Scientist: The target is a Pseudomonadota protein containing an extradiol ring-cleavage dioxygenase LigAB LigA subunit domain, and its partner is a 94-residue minibinder.

Target sequence, possibly a single domain: MSRRDLEKFLFRFDKEPDLQAAFAEAPEKAFAAFDLSEAEVAVLAARDVATLYEWGLHPLLIRNFAGTVGVRYVGEYRRRGLT

Starting binder: SPNAALSDEELEQGGLPEVVRDFRAMLPMLAPSLTDPESRALVRQLQAIAAELQALVDAGEGDSARAKELVKEIRTTFNRLQEVRNPILEKLDN

Here is the predicted structure of the unmutated complex.
């Protein structure tokens, strides 16, 4: 469905400072140009990297997102039993 | 950049032992998603370099010249992995 837009968002987020700034101010501003489901919006806004991993998003995209938004992604994976 | 492996920011916040341990835990999570030969080879290189670095850290030699060399090799190799994956990940825009 819109999982392609989720991966597009993560790819562009890594490379676009304006998109990063919009997310930091108010996550919904960053999502405006993307066709994301309510569930995808909620997971991104919560910085829920473990759910992104469980959904099968490319792990390198997830790692880069986590680094930018300040989440210790390996710690979240351990907490959820993924490592 | 904030996405560099073993970045100065990570090392200042976590210290080398924790940061290396976390990096090593992350590498197997990448491998199933990497089907092209170059990405696979880069992950194998990273695993070997990170294992040697872990051994130096465990021996109390994390400040050694060898450990510093391995940090640089991880950074370079991980950056190469990012560059190899960029064209593949761009296909997802279609």
């Amino acid at each position: 469905m819109s999982r392609r837009d989720l991966e597009k968002f993560l790819f562009r987020f890594d490379k676009e400072p304006d998109l990063q700034a919009a997310f930091a101010e108010a996550p919904e501003k960053a999502f405006a140009a993307f066709d994301l489901s309510e569930a995808e919006v909620a997971v991104l806004a919560a910085r829920d990297v473990a759910t992104l991993y469980e959904w099968g998003l490319h792990p390198l995209l997830i790692r880069n997102f986590a680094g930018t938004v300040g989440v210790r992604y390996v710690g979240e994976y351990r907490r959820r039993g993924l490592t | 950049s904030p996405n560099a492996a073993l970045s100065d920011e990570e090392l200042e916040q976590g210290g080398l032992p924790e940061v290396v341990r976390d990096f090593r835990a992350m590498l197997p999570m990448l491998a199933p998603s990497l089907t092209d030969p170059e990405s696979r080879a880069l992950v194998r290189q990273l695993q070997a370099i990170a294992a040697e670095l872990q051994a130096l850290v465990d021996a109390g030699e994390g400040d050694s010249a060898r450990a510093k060399e391995l940090v640089k090799e991880i950074r370079t190799t991980f950056n190469r992995l990012q560059e190899v994956r960029n064209p593949i990940l761009e296909k997802l825009d279609n």

What is the site like?

Colleague: It is mostly helical, with hydrophobic target residues such as F11, P59, L60 and Y73 alongside positively charged R63, R72 and R78. Every structure and outcome here is a computed prediction, not an experimental measurement.

Scientist: Each round is compared with the parent sequence, the best so far. What do E18->D, S33->N and L92->K do together?

Colleague: Computed binding goes down. In the parent, E18 forms a salt bridge with target R72, S33 rests against target H58 and P59, and L92 meets target E7. The variant cannot be placed reliably, so the responsible substitution is unclear.

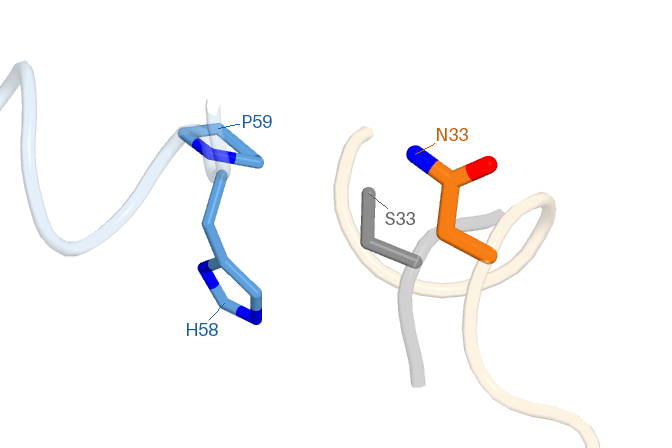
S33->N beside target H58 and P59, with the old side chain gray, the new one orange and target residues blue. Throughout, dashed lines are the polar contacts of just the one model drawn; the description keeps to bonds found in a majority of the models.

Scientist: What about D22->E, in helix 2?

Colleague: Predicted binding is about the same, so D22 stays. The longer acid keeps the salt bridge to target R72 and contact with V74, but loses the bridge to R78. Binder R21 also no longer sits near that like charge, which may compensate.

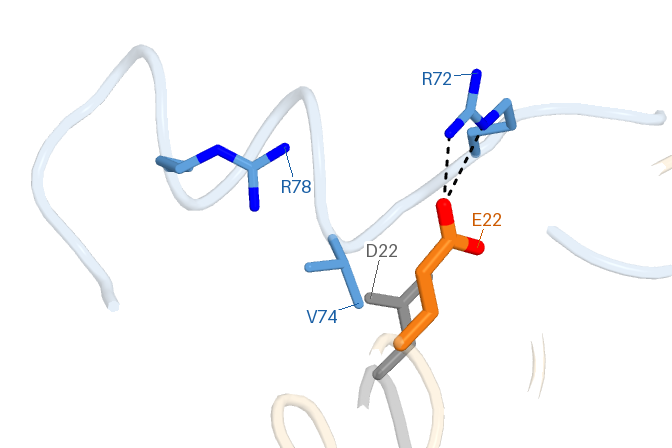
D22->E with target R72, V74 and R78.

Scientist: And F78->L, in helix 4?

Colleague: It is inferior by the score. The phenylalanine lies against target L60 and R63. The variant has no dependable modelled position, but a smaller side chain plausibly fills that space less well.

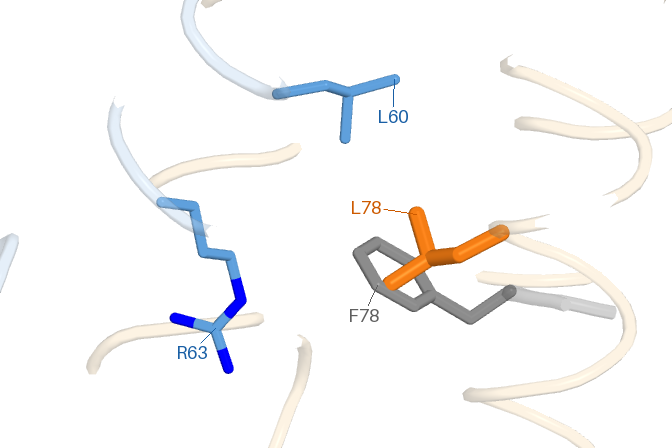
F78->L with target L60 and R63.

Scientist: How does M26->F, in helix 2, fare?

Colleague: It is predicted to bind far more tightly and becomes the parent sequence. Methionine contacts only target Y73, whereas the ring also reaches P59, L60 and R63. A broad, rigid side chain probably fits this largely nonpolar patch better.

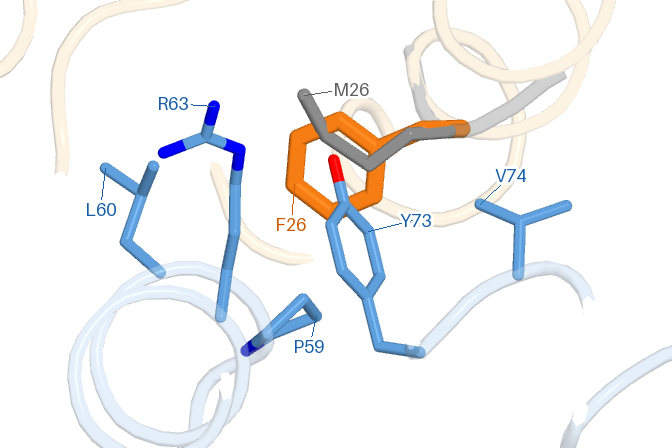
M26->F among target P59, L60, R63 and Y73.

Scientist: What comes of A5->Y, A25->R and N94->E?

Colleague: The calculation strongly disfavors them. Y5 gains packing against target R63, but binder N3 and F78 lose their contacts with that arginine. R25 only grazes target R78, and terminal E94 gives up a backbone hydrogen bond to target R4. These losses may matter, though no substitution is isolated.

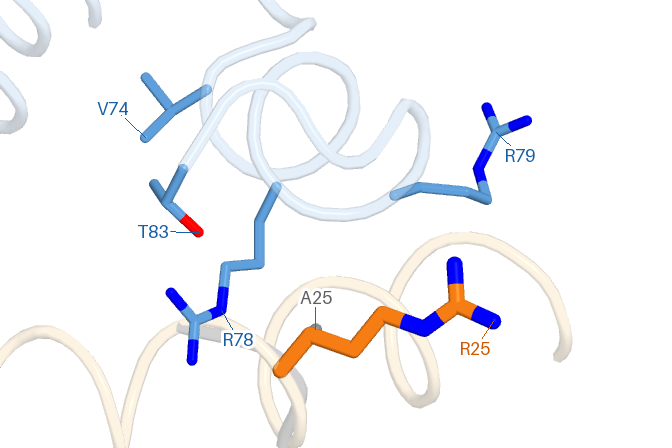
A25->R near target V74, R78 and T83.

Scientist: And E10->N, in helix 1?

Colleague: Computed binding drops sharply. Neutral asparagine loses glutamate's salt bridge to target R63, and binder A4 loses its backbone hydrogen bond there too. Other contacts shift, but the likely lesson is that this arginine benefits from an acidic partner.

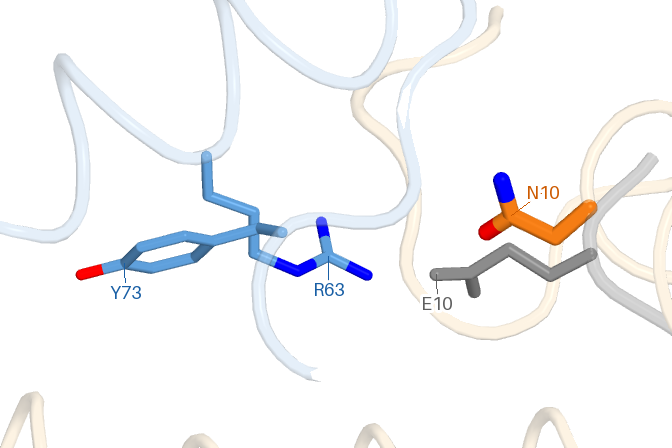
E10->N with target R63 and Y73.

Scientist: What does Q13->D do in the same helix?

Colleague: It is predicted to bind more weakly. Both side chains merely brush target R72, so local contacts do not explain it. Elsewhere, binder A4 loses its bond to target R63, and binder M29 its contact with target T83.

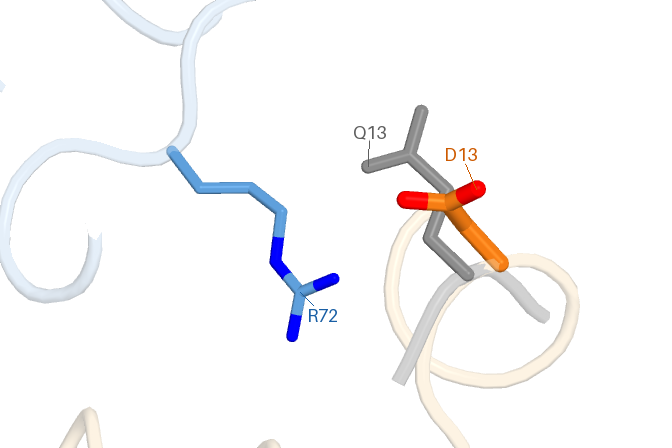
Q13->D near target R72.

Scientist: How about A4->I, D22->W and L89->M?

Colleague: That set is far inferior by the score, with no reliable bound arrangement. In the parent, A4 has its backbone bond to target R63, D22 pairs with target R72 and R78, and L89 nestles against target F11, H58 and L61. Disturbing any of these could contribute.

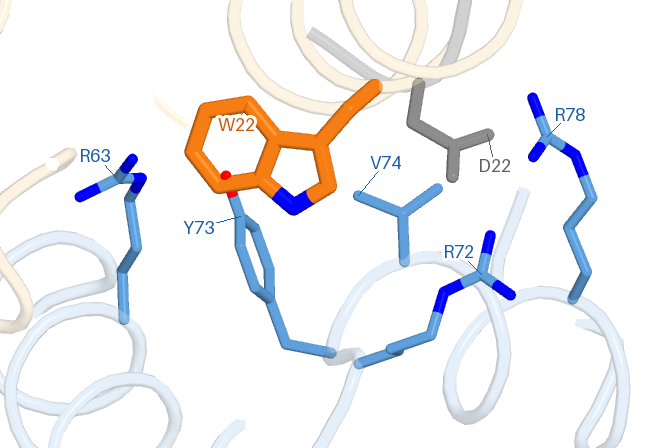
D22->W, overlaid on the parent's pose, near target R72, V74 and R78.

Scientist: And N3->E, in the opening loop?

Colleague: The calculation disfavors it. Asparagine hydrogen-bonds to target D14, while glutamate puts a negative charge beside that acid, probably causing repulsion. Packing against target N64 survives, but the backbone bond to target R63 goes.

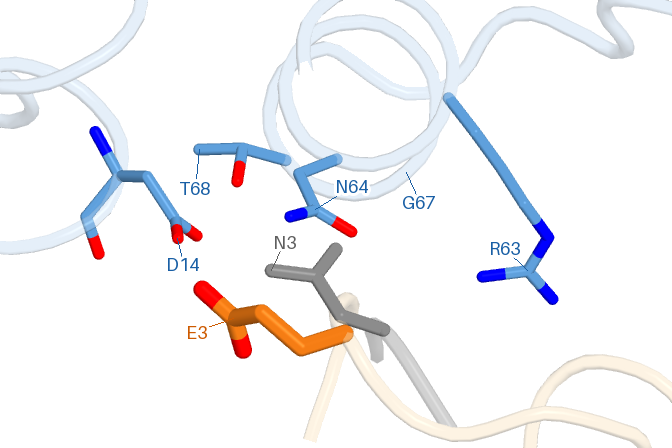
N3->E with target D14, R63 and N64.

Scientist: What happens with D22->S, L81->F and N94->I?

Colleague: Computed binding falls steeply, and the variant's placement is uncertain. Serine removes the charge that pairs with target R72 and R78. The parent's L81 has no consistent target contact, and its N94 has a backbone bond to target R4. The lost charge is one possible cause.

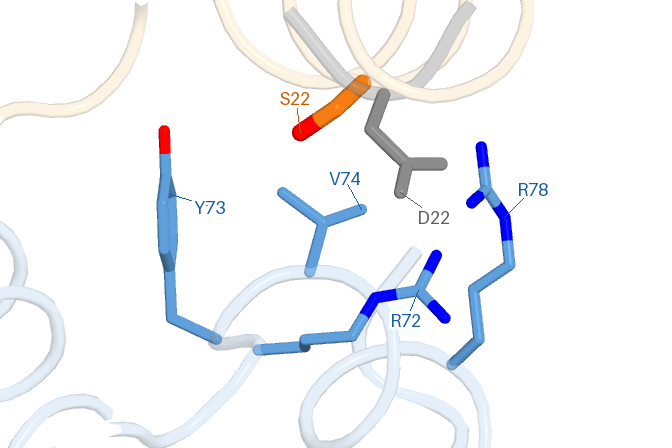
D22->S, overlaid on the parent's pose, near target R72, V74 and R78.

Scientist: And D22->I alone?

Colleague: It is predicted to bind far more weakly, again without a trustworthy pose. Isoleucine cannot form aspartate's salt bridges. Since glutamate alone is tolerated, negative charge seems to be what suits these target arginines.

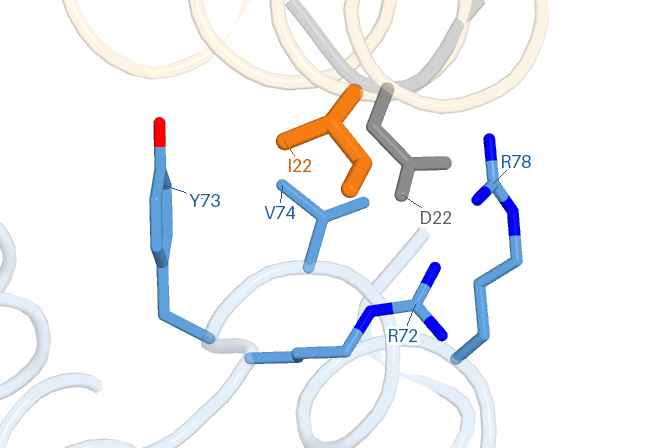
D22->I, overlaid on the parent's pose, near target R72, V74 and R78.

Scientist: What about Q13->R, S33->A and D93->L?

Colleague: They are superior by the score, and all three enter the parent sequence. In helix 4, D93 hardly reaches target K8, whereas L93 lies against target E7 and F11. A33 trades a hydrogen bond to target H58 for contact with P59 while still touching H58, and R13 has no stable contact. Added nonpolar packing may explain the gain, but the credit cannot be divided.

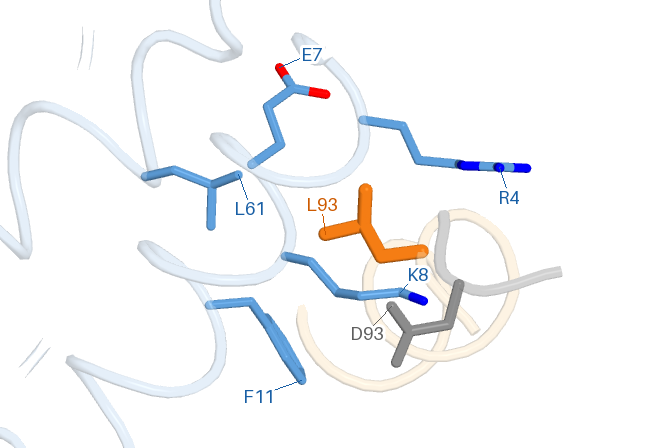
D93->L with target E7, K8 and F11.

Scientist: How do F26->L, M29->Y and L93->R fare?

Colleague: They are heavily disfavored by the calculation. L26 loses target P59, and R93 loses target E7 while keeping F11. Y29 reaches beyond target Y53 to Y77, L82 and T83, hydrogen-bonding to the backbone of the latter two. Those additions may fail to offset the lost packing, or carry a cost themselves.

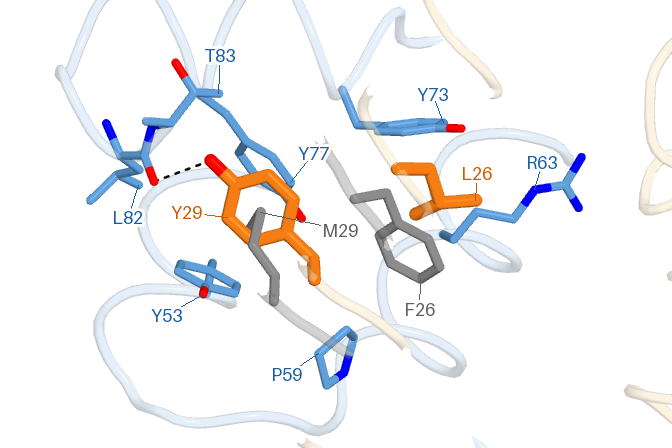
M29->Y and F26->L among target Y53, P59, Y73 and Y77.

Scientist: And A5->E, in the opening loop?

Colleague: Computed binding goes up, and E5 is carried forward. Alanine scarcely touches target R63, while glutamate lies along it, forms a salt bridge and hydrogen-bonds to target Y73. That apparently outweighs binder R13 now sitting near the like charge of target R72.

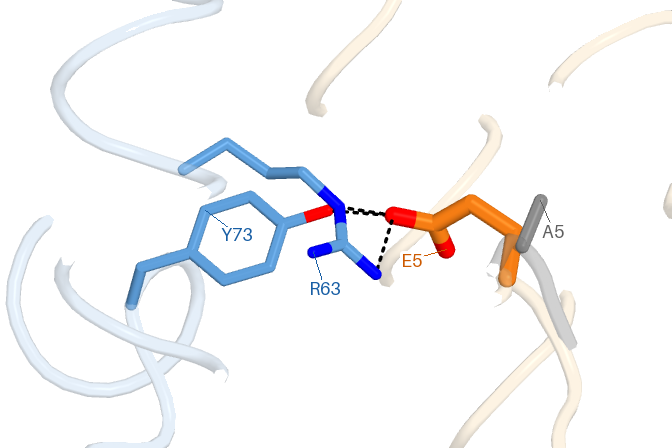
A5->E with target R63 and Y73.

Scientist: What do R85->M, N86->G and L89->F do in helix 4?

Colleague: The variant is predicted to bind more weakly. M85 keeps contact with target L60, and F89 adds that residue to leucine's partners, but G86 loses a hydrogen bond to target K15. Glycine also tends to destabilize helices, though its role is not isolated here.

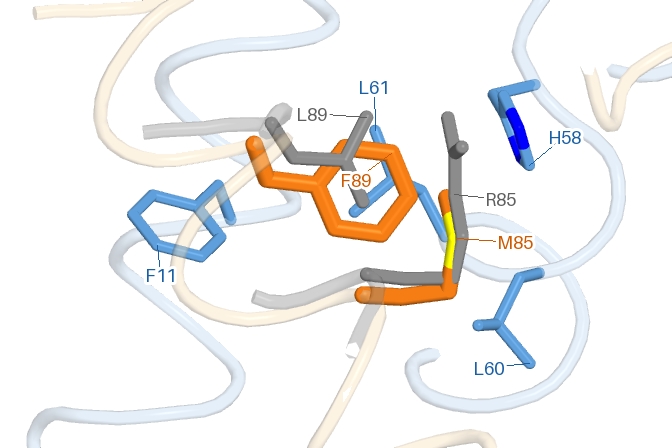
L89->F and R85->M with target F11, H58, L60 and L61.

Scientist: How about E5->D?

Colleague: It is much inferior by the score. Aspartate retains the packing and salt bridge with target R63 but loses the hydrogen bond to target Y73. Binder A4 and F78 also lose contact with that arginine. Salt bridges appear elsewhere, yet glutamate's extra reach seems to matter more.

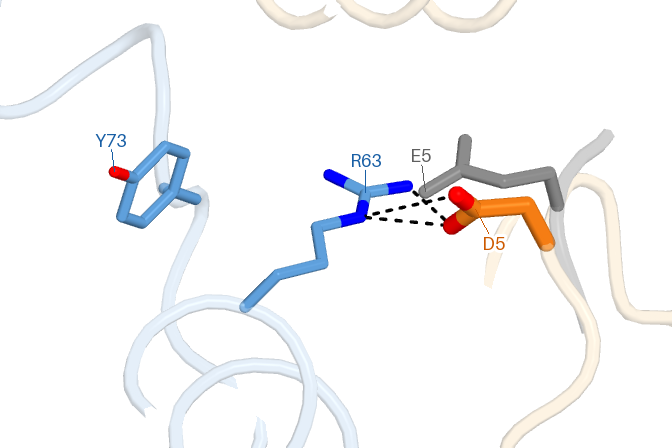
E5->D with target R63 and Y73.

Scientist: And R21->Q, D22->E and M29->I, in helix 2?

Colleague: Computed binding goes down a long way. Q21 removes a like charge near target R78, but E22 loses the bridge to that arginine and only skims the surface. I29 exchanges target T83 for P59, keeping Y53 and Y77. D22->E is neutral on an earlier parent, so the other substitutions or the changed context may be responsible.

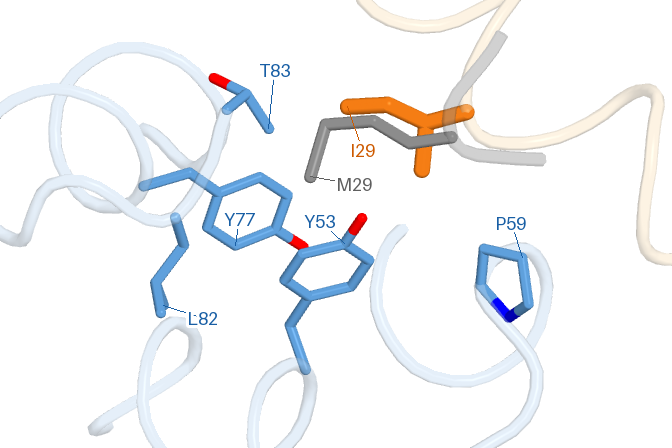
M29->I among target Y53, P59, Y77 and T83.

Scientist: What does A25->L do in that helix?

Colleague: It is disfavored by the calculation. Leucine settles against target V74, which alanine only brushes, but the binder's opening loop loses contacts: N3 with target N64, A4 with target R63 and E5 with target Y73. The extra bulk may shift how the binder sits.

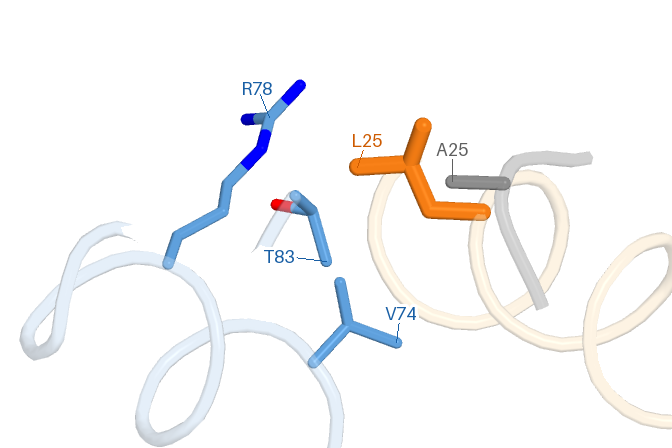
A25->L near target V74, R78 and T83.

Scientist: Which design is best overall?

Colleague: The one carrying M26->F, Q13->R, S33->A, D93->L and A5->E. It is predicted to bind far more tightly than the start, with a confidently modelled interface.

Its sequence: SPNAELSDEELERGGLPEVVRDFRAFLPMLAPALTDPESRALVRQLQAIAAELQALVDAGEGDSARAKELVKEIRTTFNRLQEVRNPILEKLLN

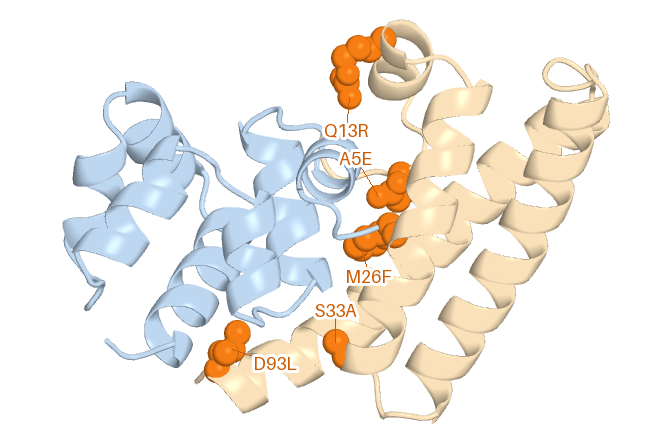
The whole complex, with the target pale blue, the binder pale orange and side chains that differ from the start as orange spheres.

Scientist: So what does this target want from a binder?

Colleague: The predictions favor hydrophobic packing bordered by well-placed acids. Binder positions 26 and 78 suit phenylalanine, against the target patch around P59, L60 and R63. Binder M29, L30, A33, L89 and L93 extend the nonpolar surface, though none is varied alone. Glutamate is preferred at position 5, where it reaches target R63 and Y73, and at 10, although that salt bridge is not present in every model. Position 22 suits an acid facing target R72 and R78, and position 3 a neutral hydrogen-bonding side chain beside target D14.

The predictions argue against removing the acids at binder positions 10 and 22, adding acids at 3 or 13, shortening E5, shrinking F78 or enlarging A25 to leucine. They also suggest that an extra contact is worth little if it loosens the opening loop's hold around target R63.